Design review of a minibinder against a DUF7111 family protein

The starting design is a 71-residue minibinder, and its target is a DUF7111 family protein from the Rhizobium/Agrobacterium group, possibly one domain of it.

Target sequence: MATDIDIKAQALSSARTRILALQEQMTERVLAMAAEVEKLMDVVSATEAKAFLKARCNLPAVELSTYVGFEKALKGAEEVLRTGRVSFPVVKALVAADADTREDVLARIAAGAQIDTREKQALASPVPLSPLSL

Starting design: MTEEQRRRERNAEAIIALETFSLSRAFDQLVAEGPESLSEEQRRYYGSLARELVEKLRELREVDEEAAADN

The two are predicted to dock like this:
Amino acid sequence: MATDIDIKAQALSSARTRILALQEQMTERVLAMAAEVEKLMDVVSATEAKAFLKARCNLPAVELSTYVGFEKALKGAEEVLRTGRVSFPVVKALVAADADTREDVLARIAAGAQIDTREKQALASPVPLSPLSL
Amino acid sequence: MTEEQRRRERNAEAIIALETFSLSRAFDQLVAEGPESLSEEQRRYYGSLARELVEKLRELREVDEEAAADN
Repeated sequence: MATDIDIKAQALSSARTRILALQEQMTERVLAMAAEVEKLMDVVSATEAKAFLKARCNLPAVELSTYVGFEKALKGAEEVLRTGRVSFPVVKALVAADADTREDVLARIAAGAQIDTREKQALASPVPLSPLSL
Repeated sequence: MTEEQRRRERNAEAIIALETFSLSRAFDQLVAEGPESLSEEQRRYYGSLARELVEKLRELREVDEEAAADN
């Protein structure tokens, strides 16, 4: 029979897993918003898009230039952003940075994602805990 | 502050944003699951990000000092 401590620990571990999964989905929402703003800008100017998003879509003002600027800055990088599970503040900073810095940061996001993927695959294998890791 | 100094600040801030984001995720994993949850390769990677974060904060300070000297 599980103790109250064991029940609480399992609940916290399960909640952490679900919250991390939701954080991964937030990157998808940023990319989907950027794609919708790109479609909008097929028919209106960037200035008109900002006004529409603010007035008719209630998009926060601090997010407008990031979504309007996303296509010029980050089109083609969506998979890197997705696999890196990057947050909106990272996306906003990338849109604001120069192209050379953006390329460097994107390469590092991709490198980190590759390392994390190998670690996930290793954890799926039955591997004894090494005493040296402590 | 000149336009070039503002651009250097924005570039440094993008690197800091990535490093802060990445280190926060690594720290949360360490707190929740202990040090065994990070591989040696992950620990080296996050260690290099932490060292670069310190360097980028110094670079940002140098841009501010150059702006003051240009005036």

Every structure here is computed, and every effect on binding is estimated from those models rather than measured.

The binder lies on the target with two helices. On the first, R10 and N11 hydrogen bond to target A96 and D98, while A14, I15, L18 and F21 cover a largely nonpolar patch that includes target V86, V90, A93, V105 and I109. Further along, binder R25 bonds to the backbone of target G84, and binder E33 pairs with target R16. The second helix places E41, Q42 and Y45 along target G112 to E119. Binder E19 and E52, one from each helix, both form salt bridges with target R108.

Candidate 1. A to V at position 17, with F to P at position 21, has a strongly negative binding outlook. No reliable pose emerges. Binder F21 had rested on target R85, V86, S87 and V90, whereas A17 only grazed V90 and A93. Proline removes the ring and tends to break a helix, making it the likelier cause, though valine is not tested separately.

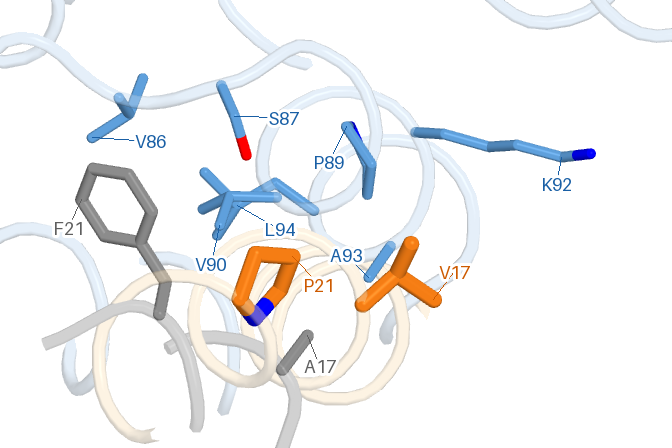
F21P and A17V laid onto the earlier pose near target V86, V90 and A93, with old side chains gray, new ones orange and target residues blue. Here and below, any dashes link polar atoms that lie close in one sampled model; some don't hold up in repeat predictions, and the text doesn't count them.

Candidate 2. Q to E at position 42 is expected to weaken the complex greatly. The binder's glutamine hydrogen bonds to target D116 and lies against E119, and the variant has no dependable pose. Glutamate is about the same size but gives up the amide donor and brings a negative charge beside two acids, so repulsion is a plausible explanation.

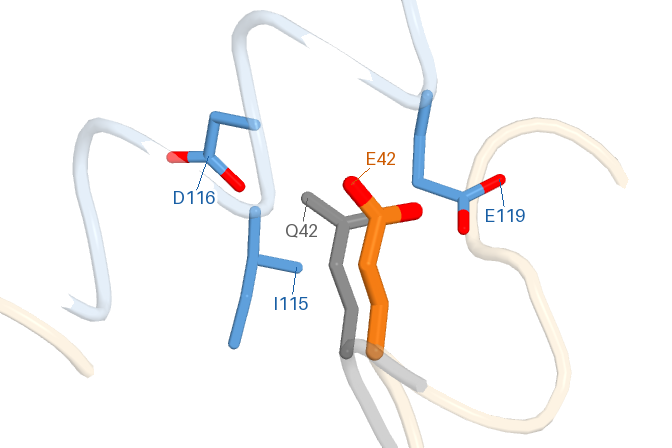
Q42E with target I115, D116 and E119.

Candidate 3. With L to A at position 18 and E to S at position 52, the variant is predicted to bind more weakly than the running best. Binder L18 packs against target V105, R108 and I109, but alanine only brushes V90 and V105. Binder S52 reduces the salt bridge with target R108 to a hydrogen bond. Either loss could matter, and a new bond from binder S39 to target E119 apparently does not compensate.

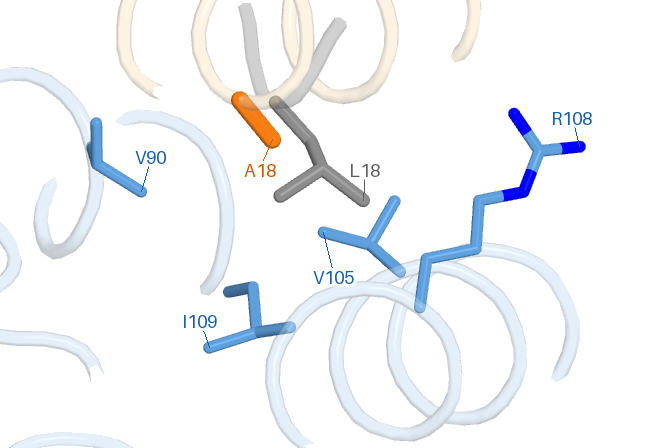
L18A with target V90, V105, R108 and I109.

Candidate 4. For F to L at position 21 and E to P at position 52, the binding outlook is strongly negative. The model finds no convincing placement. Leucine offers less surface than the ring that covered target R85 to S87 and V90, while proline removes a salt bridge to target R108 and probably distorts the binder's second helix. The two effects cannot be separated.

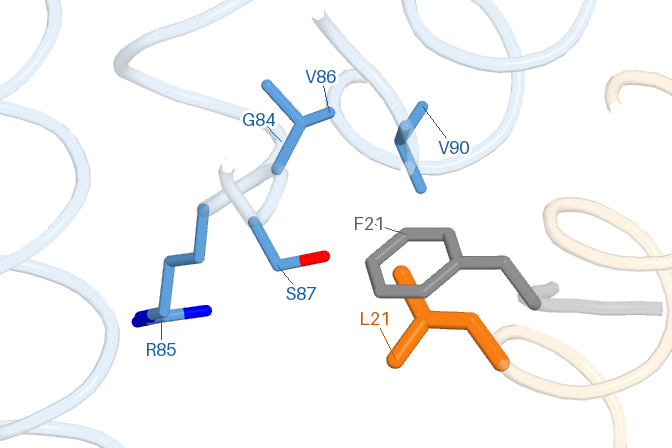
F21L with target G84, R85, V86, S87 and V90.

Candidate 5. Q to E at position 42, together with Y to K at position 45, is expected to leave a much weaker complex. Again the pose is uncertain. Binder Y45 had covered target G112 and I115 and bonded to the backbone of R108, a role that a flexible, charged lysine seems ill suited to. Since the glutamate alone has a similar outcome, this says little about the lysine.

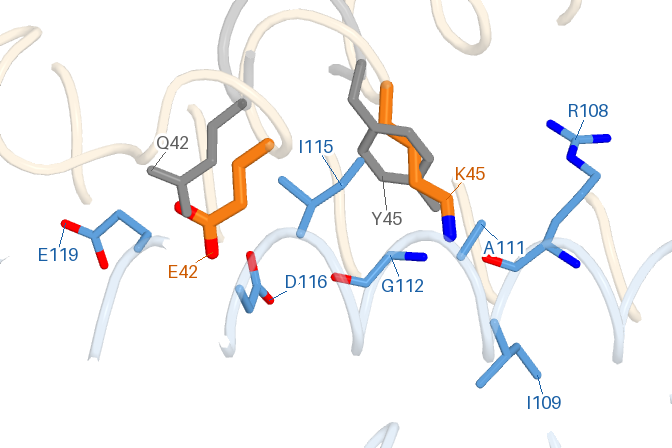
Y45K and Q42E laid onto the earlier pose near target R108, G112, I115, D116 and E119.

Candidate 6. Changing R to H at position 25 and E to D at position 33 gives weaker predicted binding than the running best. Binder H25 loses the hydrogen bond to the backbone of target G84 and only skims R85, while binder D33 loses the salt bridge to target R16. Both side chains are probably too short. Removing the like charge beside target R85 brings no net benefit in this pairing.

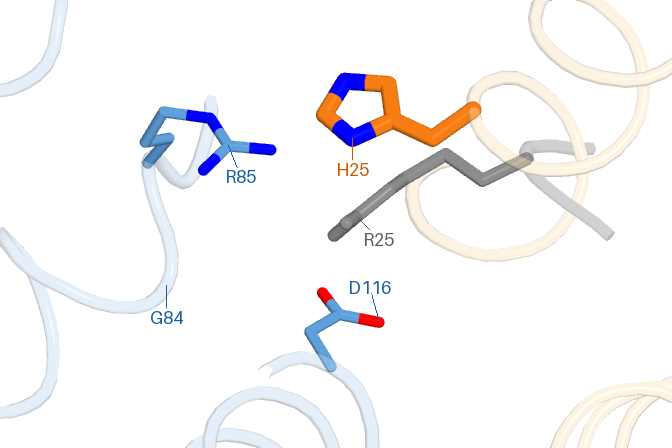
R25H with target G84, R85 and D116.

Candidate 7. L to W at position 18 has a positive binding outlook. The binder's tryptophan keeps the leucine's contacts with target V105, R108 and I109 and also reaches V86. The broad indole ring probably fills this nonpolar patch more completely, consistent with the contacts that alanine lost here. W18 is carried forward in the new running best.

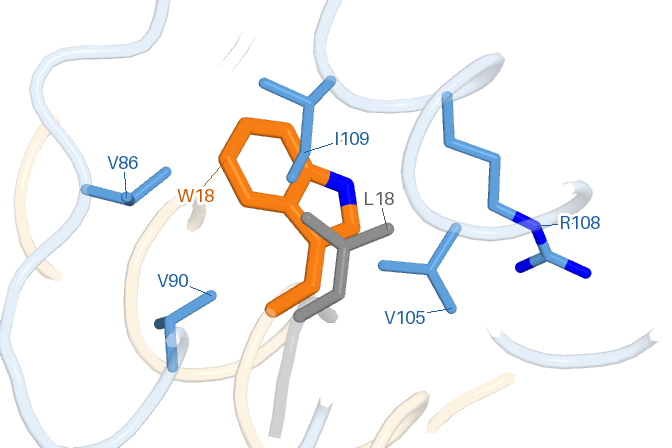
L18W with target V86, V90, V105, R108 and I109.

Candidate 8. N to S at position 11, with A to R at position 14, is expected to weaken the complex severely. No trustworthy pose results. Binder N11 had bonded to both the backbone and side chain of target D98, which a shorter serine may not manage. Binder A14 sat directly on target A93, where there is probably little room for arginine. Either change could be responsible.

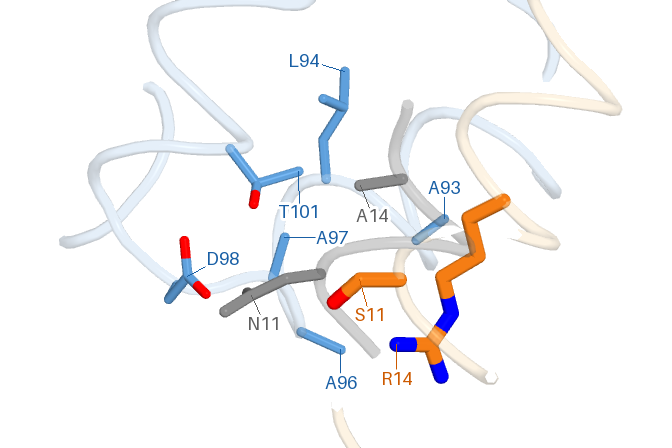
A14R and N11S with target A93, A96, D98 and T101.

Candidate 9. With E to Q at position 19, the variant and the running best are predicted to bind about equally. The salt bridge to target R108 fades to a marginal contact. That bridge appears dispensable, perhaps because binder E52 also pairs with the same arginine. The running best keeps E19.

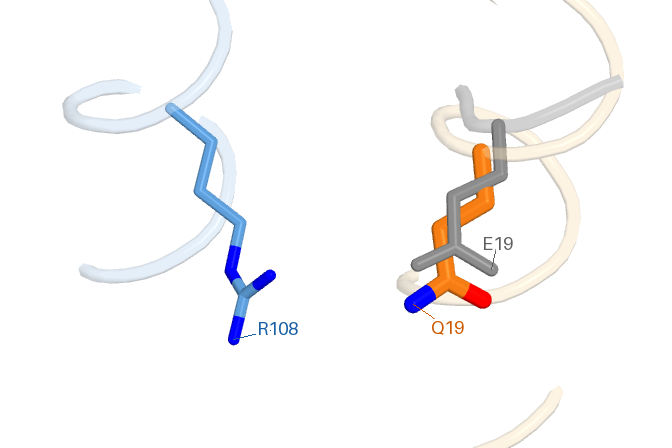
E19Q with target R108.

Candidate 10. For S to T at position 22 and Q to R at position 29, the binding outlook is positive. Binder position 22 has no steady target contact before or after. Binder R29 grazes target R16, as the glutamine did, and now D116 too, so it may complement that acidic area. Elsewhere, binder N11 gains a bond to target T101, binder Q42 switches from target D116 to the backbone of I115, and binder E41 leaves I115. Neither change can take sole credit, and both join the running best.

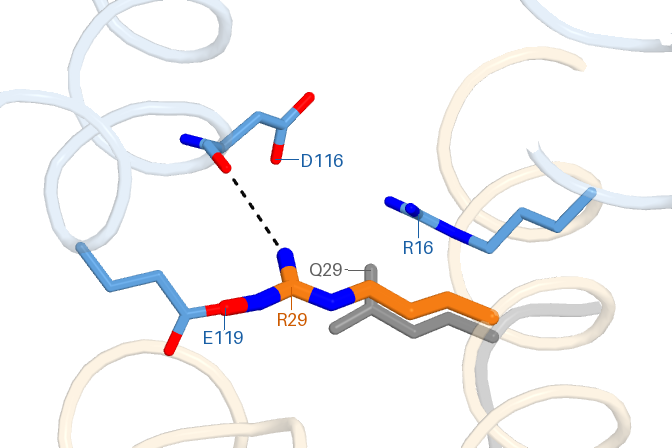
Q29R with target R16, D116 and E119.

Candidate 11. R to F at position 10 and R to Y at position 25 are together expected to weaken the complex greatly. The variant has no well-defined pose. The two binder arginines had donated hydrogen bonds to the backbone of target A96 and G84. Phenylalanine cannot do so, and tyrosine has a different reach and geometry, so the loss of one or both anchors may explain the result.

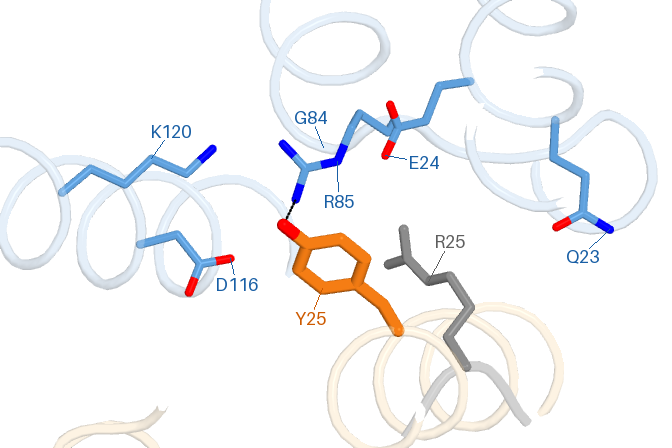
R25Y with target G84, R85 and D116.

Candidate 12. With A to L at position 12 and L to F at position 38, the variant is predicted to bind more tightly than the running best. Neither binder position, one in the first helix and one in a loop, touches the target steadily before or after, so the contacts offer no explanation. Better packing within the binder is only a guess. Both changes are carried forward.

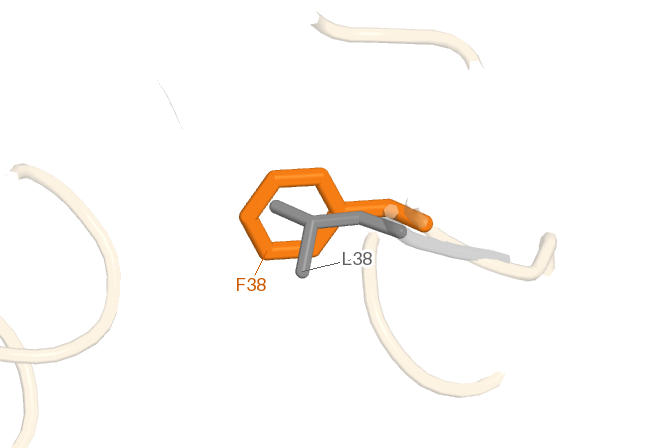
L38F, with no target residue close enough to be drawn.

Candidate 13. W to Y at position 18, with Q to A at position 42, has a negative binding outlook. Binder Y18 retains the packing on target V105, R108 and I109 and adds a bond to the R108 backbone. Binder A42 loses the bond to the backbone of target I115 and rests on E119, which also gains contacts from binder R29 and S39. The smaller ring or the missing amide may outweigh these additions.

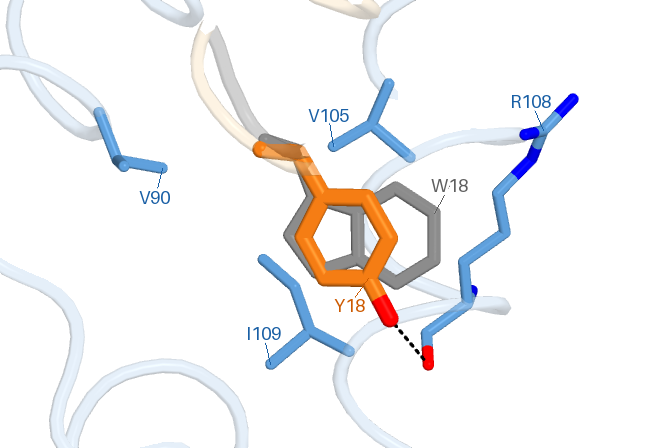
W18Y with target V90, V105, R108 and I109.

Candidate 14. E to N at position 33 and Q to D at position 42 are expected to weaken the complex. Binder N33 hardly reaches target R16, and binder D42 has no lasting target contact. The pose shifts, drawing binder F21 off target R85 and binder Y45 off target G112. The result fits a need for charge and reach at 33 and the earlier difficulty with an acid at 42, without separating them.

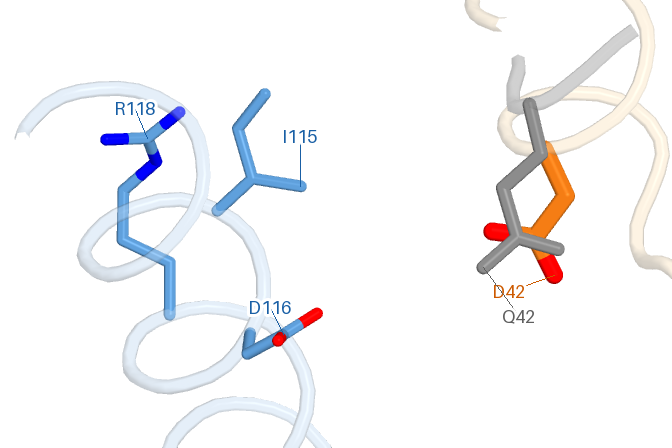
Q42D with target I115, D116 and R118.

Candidate 15. Changing E to Y at position 33 and Y to L at position 45 gives far weaker predicted binding than the running best. Binder Y33 loses the salt bridge to target R16. Binder L45 only grazes target I115, where the ring had covered both it and G112, and binder R7 stops packing on target D98. These losses seem to outweigh new contacts from binder R29 and Q42 to target E119.

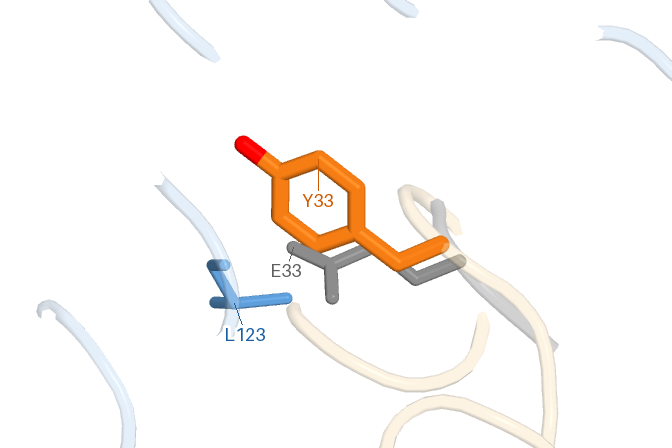
E33Y, with the old binder laid onto the new pose and target L123 drawn.

Candidate 16. For E to D at position 33 and E to N at position 52, the binding outlook is strongly negative. Binder D33 again fails to hold target R16, despite keeping the charge, and binder N52 makes only a faint contact with target R108. Losing salt bridges to two separate arginines at once may account for the size of the drop.

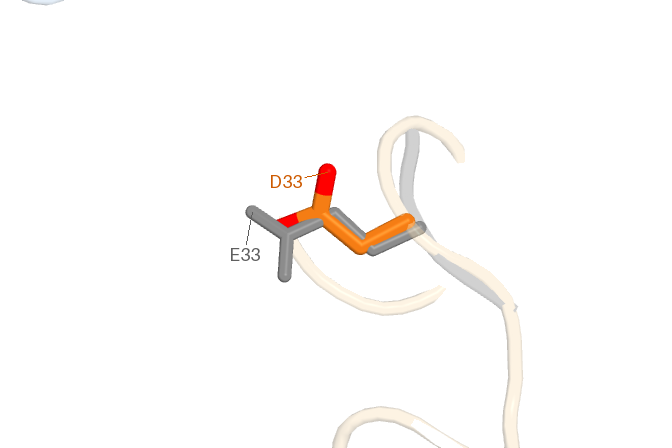
E33D, with the old binder laid onto the new pose and no target residue close enough to be drawn.

Candidate 17. E to L at position 13, with E to F at position 19, is expected to weaken the complex. Binder position 13 just brushes target A93 either way, while binder F19 packs against target R108 in place of the salt bridge. Glutamine showed that bridge to be expendable, so the cause may be the bulky ring or the loss of two surface charges. The contacts do not settle it.

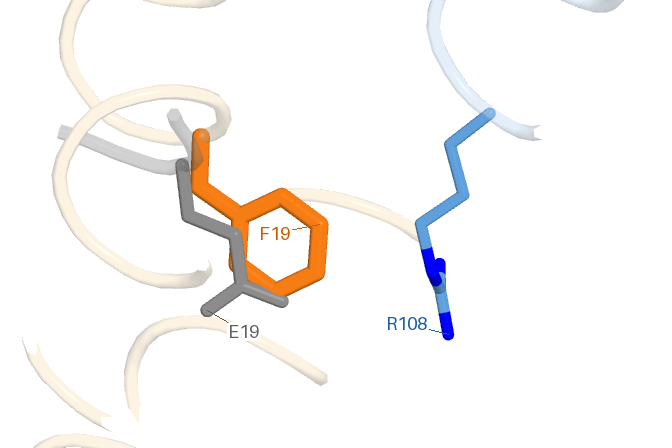
E19F with target R108.

The best design overall is candidate 12, which differs from the start by A12L, L18W, S22T, Q29R and L38F. Its modelled interface is confident, and it is predicted to bind far better than the starting design.

Final design: MTEEQRRRERNLEAIIAWETFTLSRAFDRLVAEGPESFSEEQRRYYGSLARELVEKLRELREVDEEAAADN

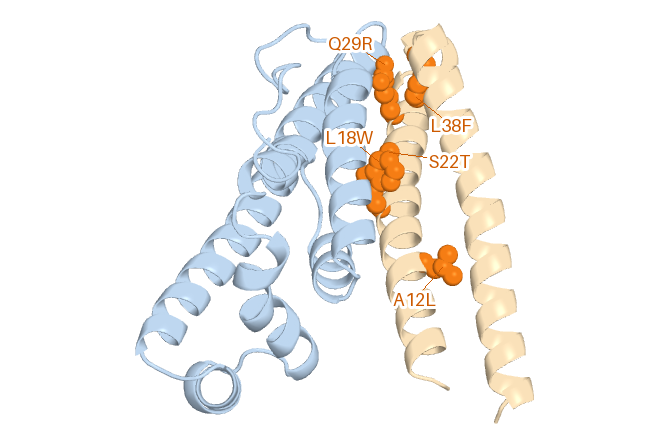
The whole final complex, with the target pale blue, the binder pale orange and side chains that differ from the start as orange spheres.

Against this target, the predictions favor a nonpolar center held by polar anchors. Binder position 18 suits a large aromatic over target V105, R108 and I109, and tryptophan there is the only gain traced to a single change. Binder F21 covers target R85 to S87 and V90, binder Y45 covers target G112 and I115, and binder A14 fits closely against target A93.

Around that center, the models favor long glutamates at binder positions 33 and 52 for target R16 and R108, while position 19 accepts glutamine. They also favor hydrogen bond donors at binder R10, N11, R25 and Q42, facing target A96, D98, G84 and I115 respectively. In the final model, binder R7 pairs with target D98, and binder R29 and Y46 both engage target D116.

The clearest thing to avoid is an acid at binder position 42, beside target D116 and E119. The predictions also disfavor helix prolines, shortened anchors, bulk at position 14 and loss of the rings at 21 and 45, though these cautions all rest on paired changes.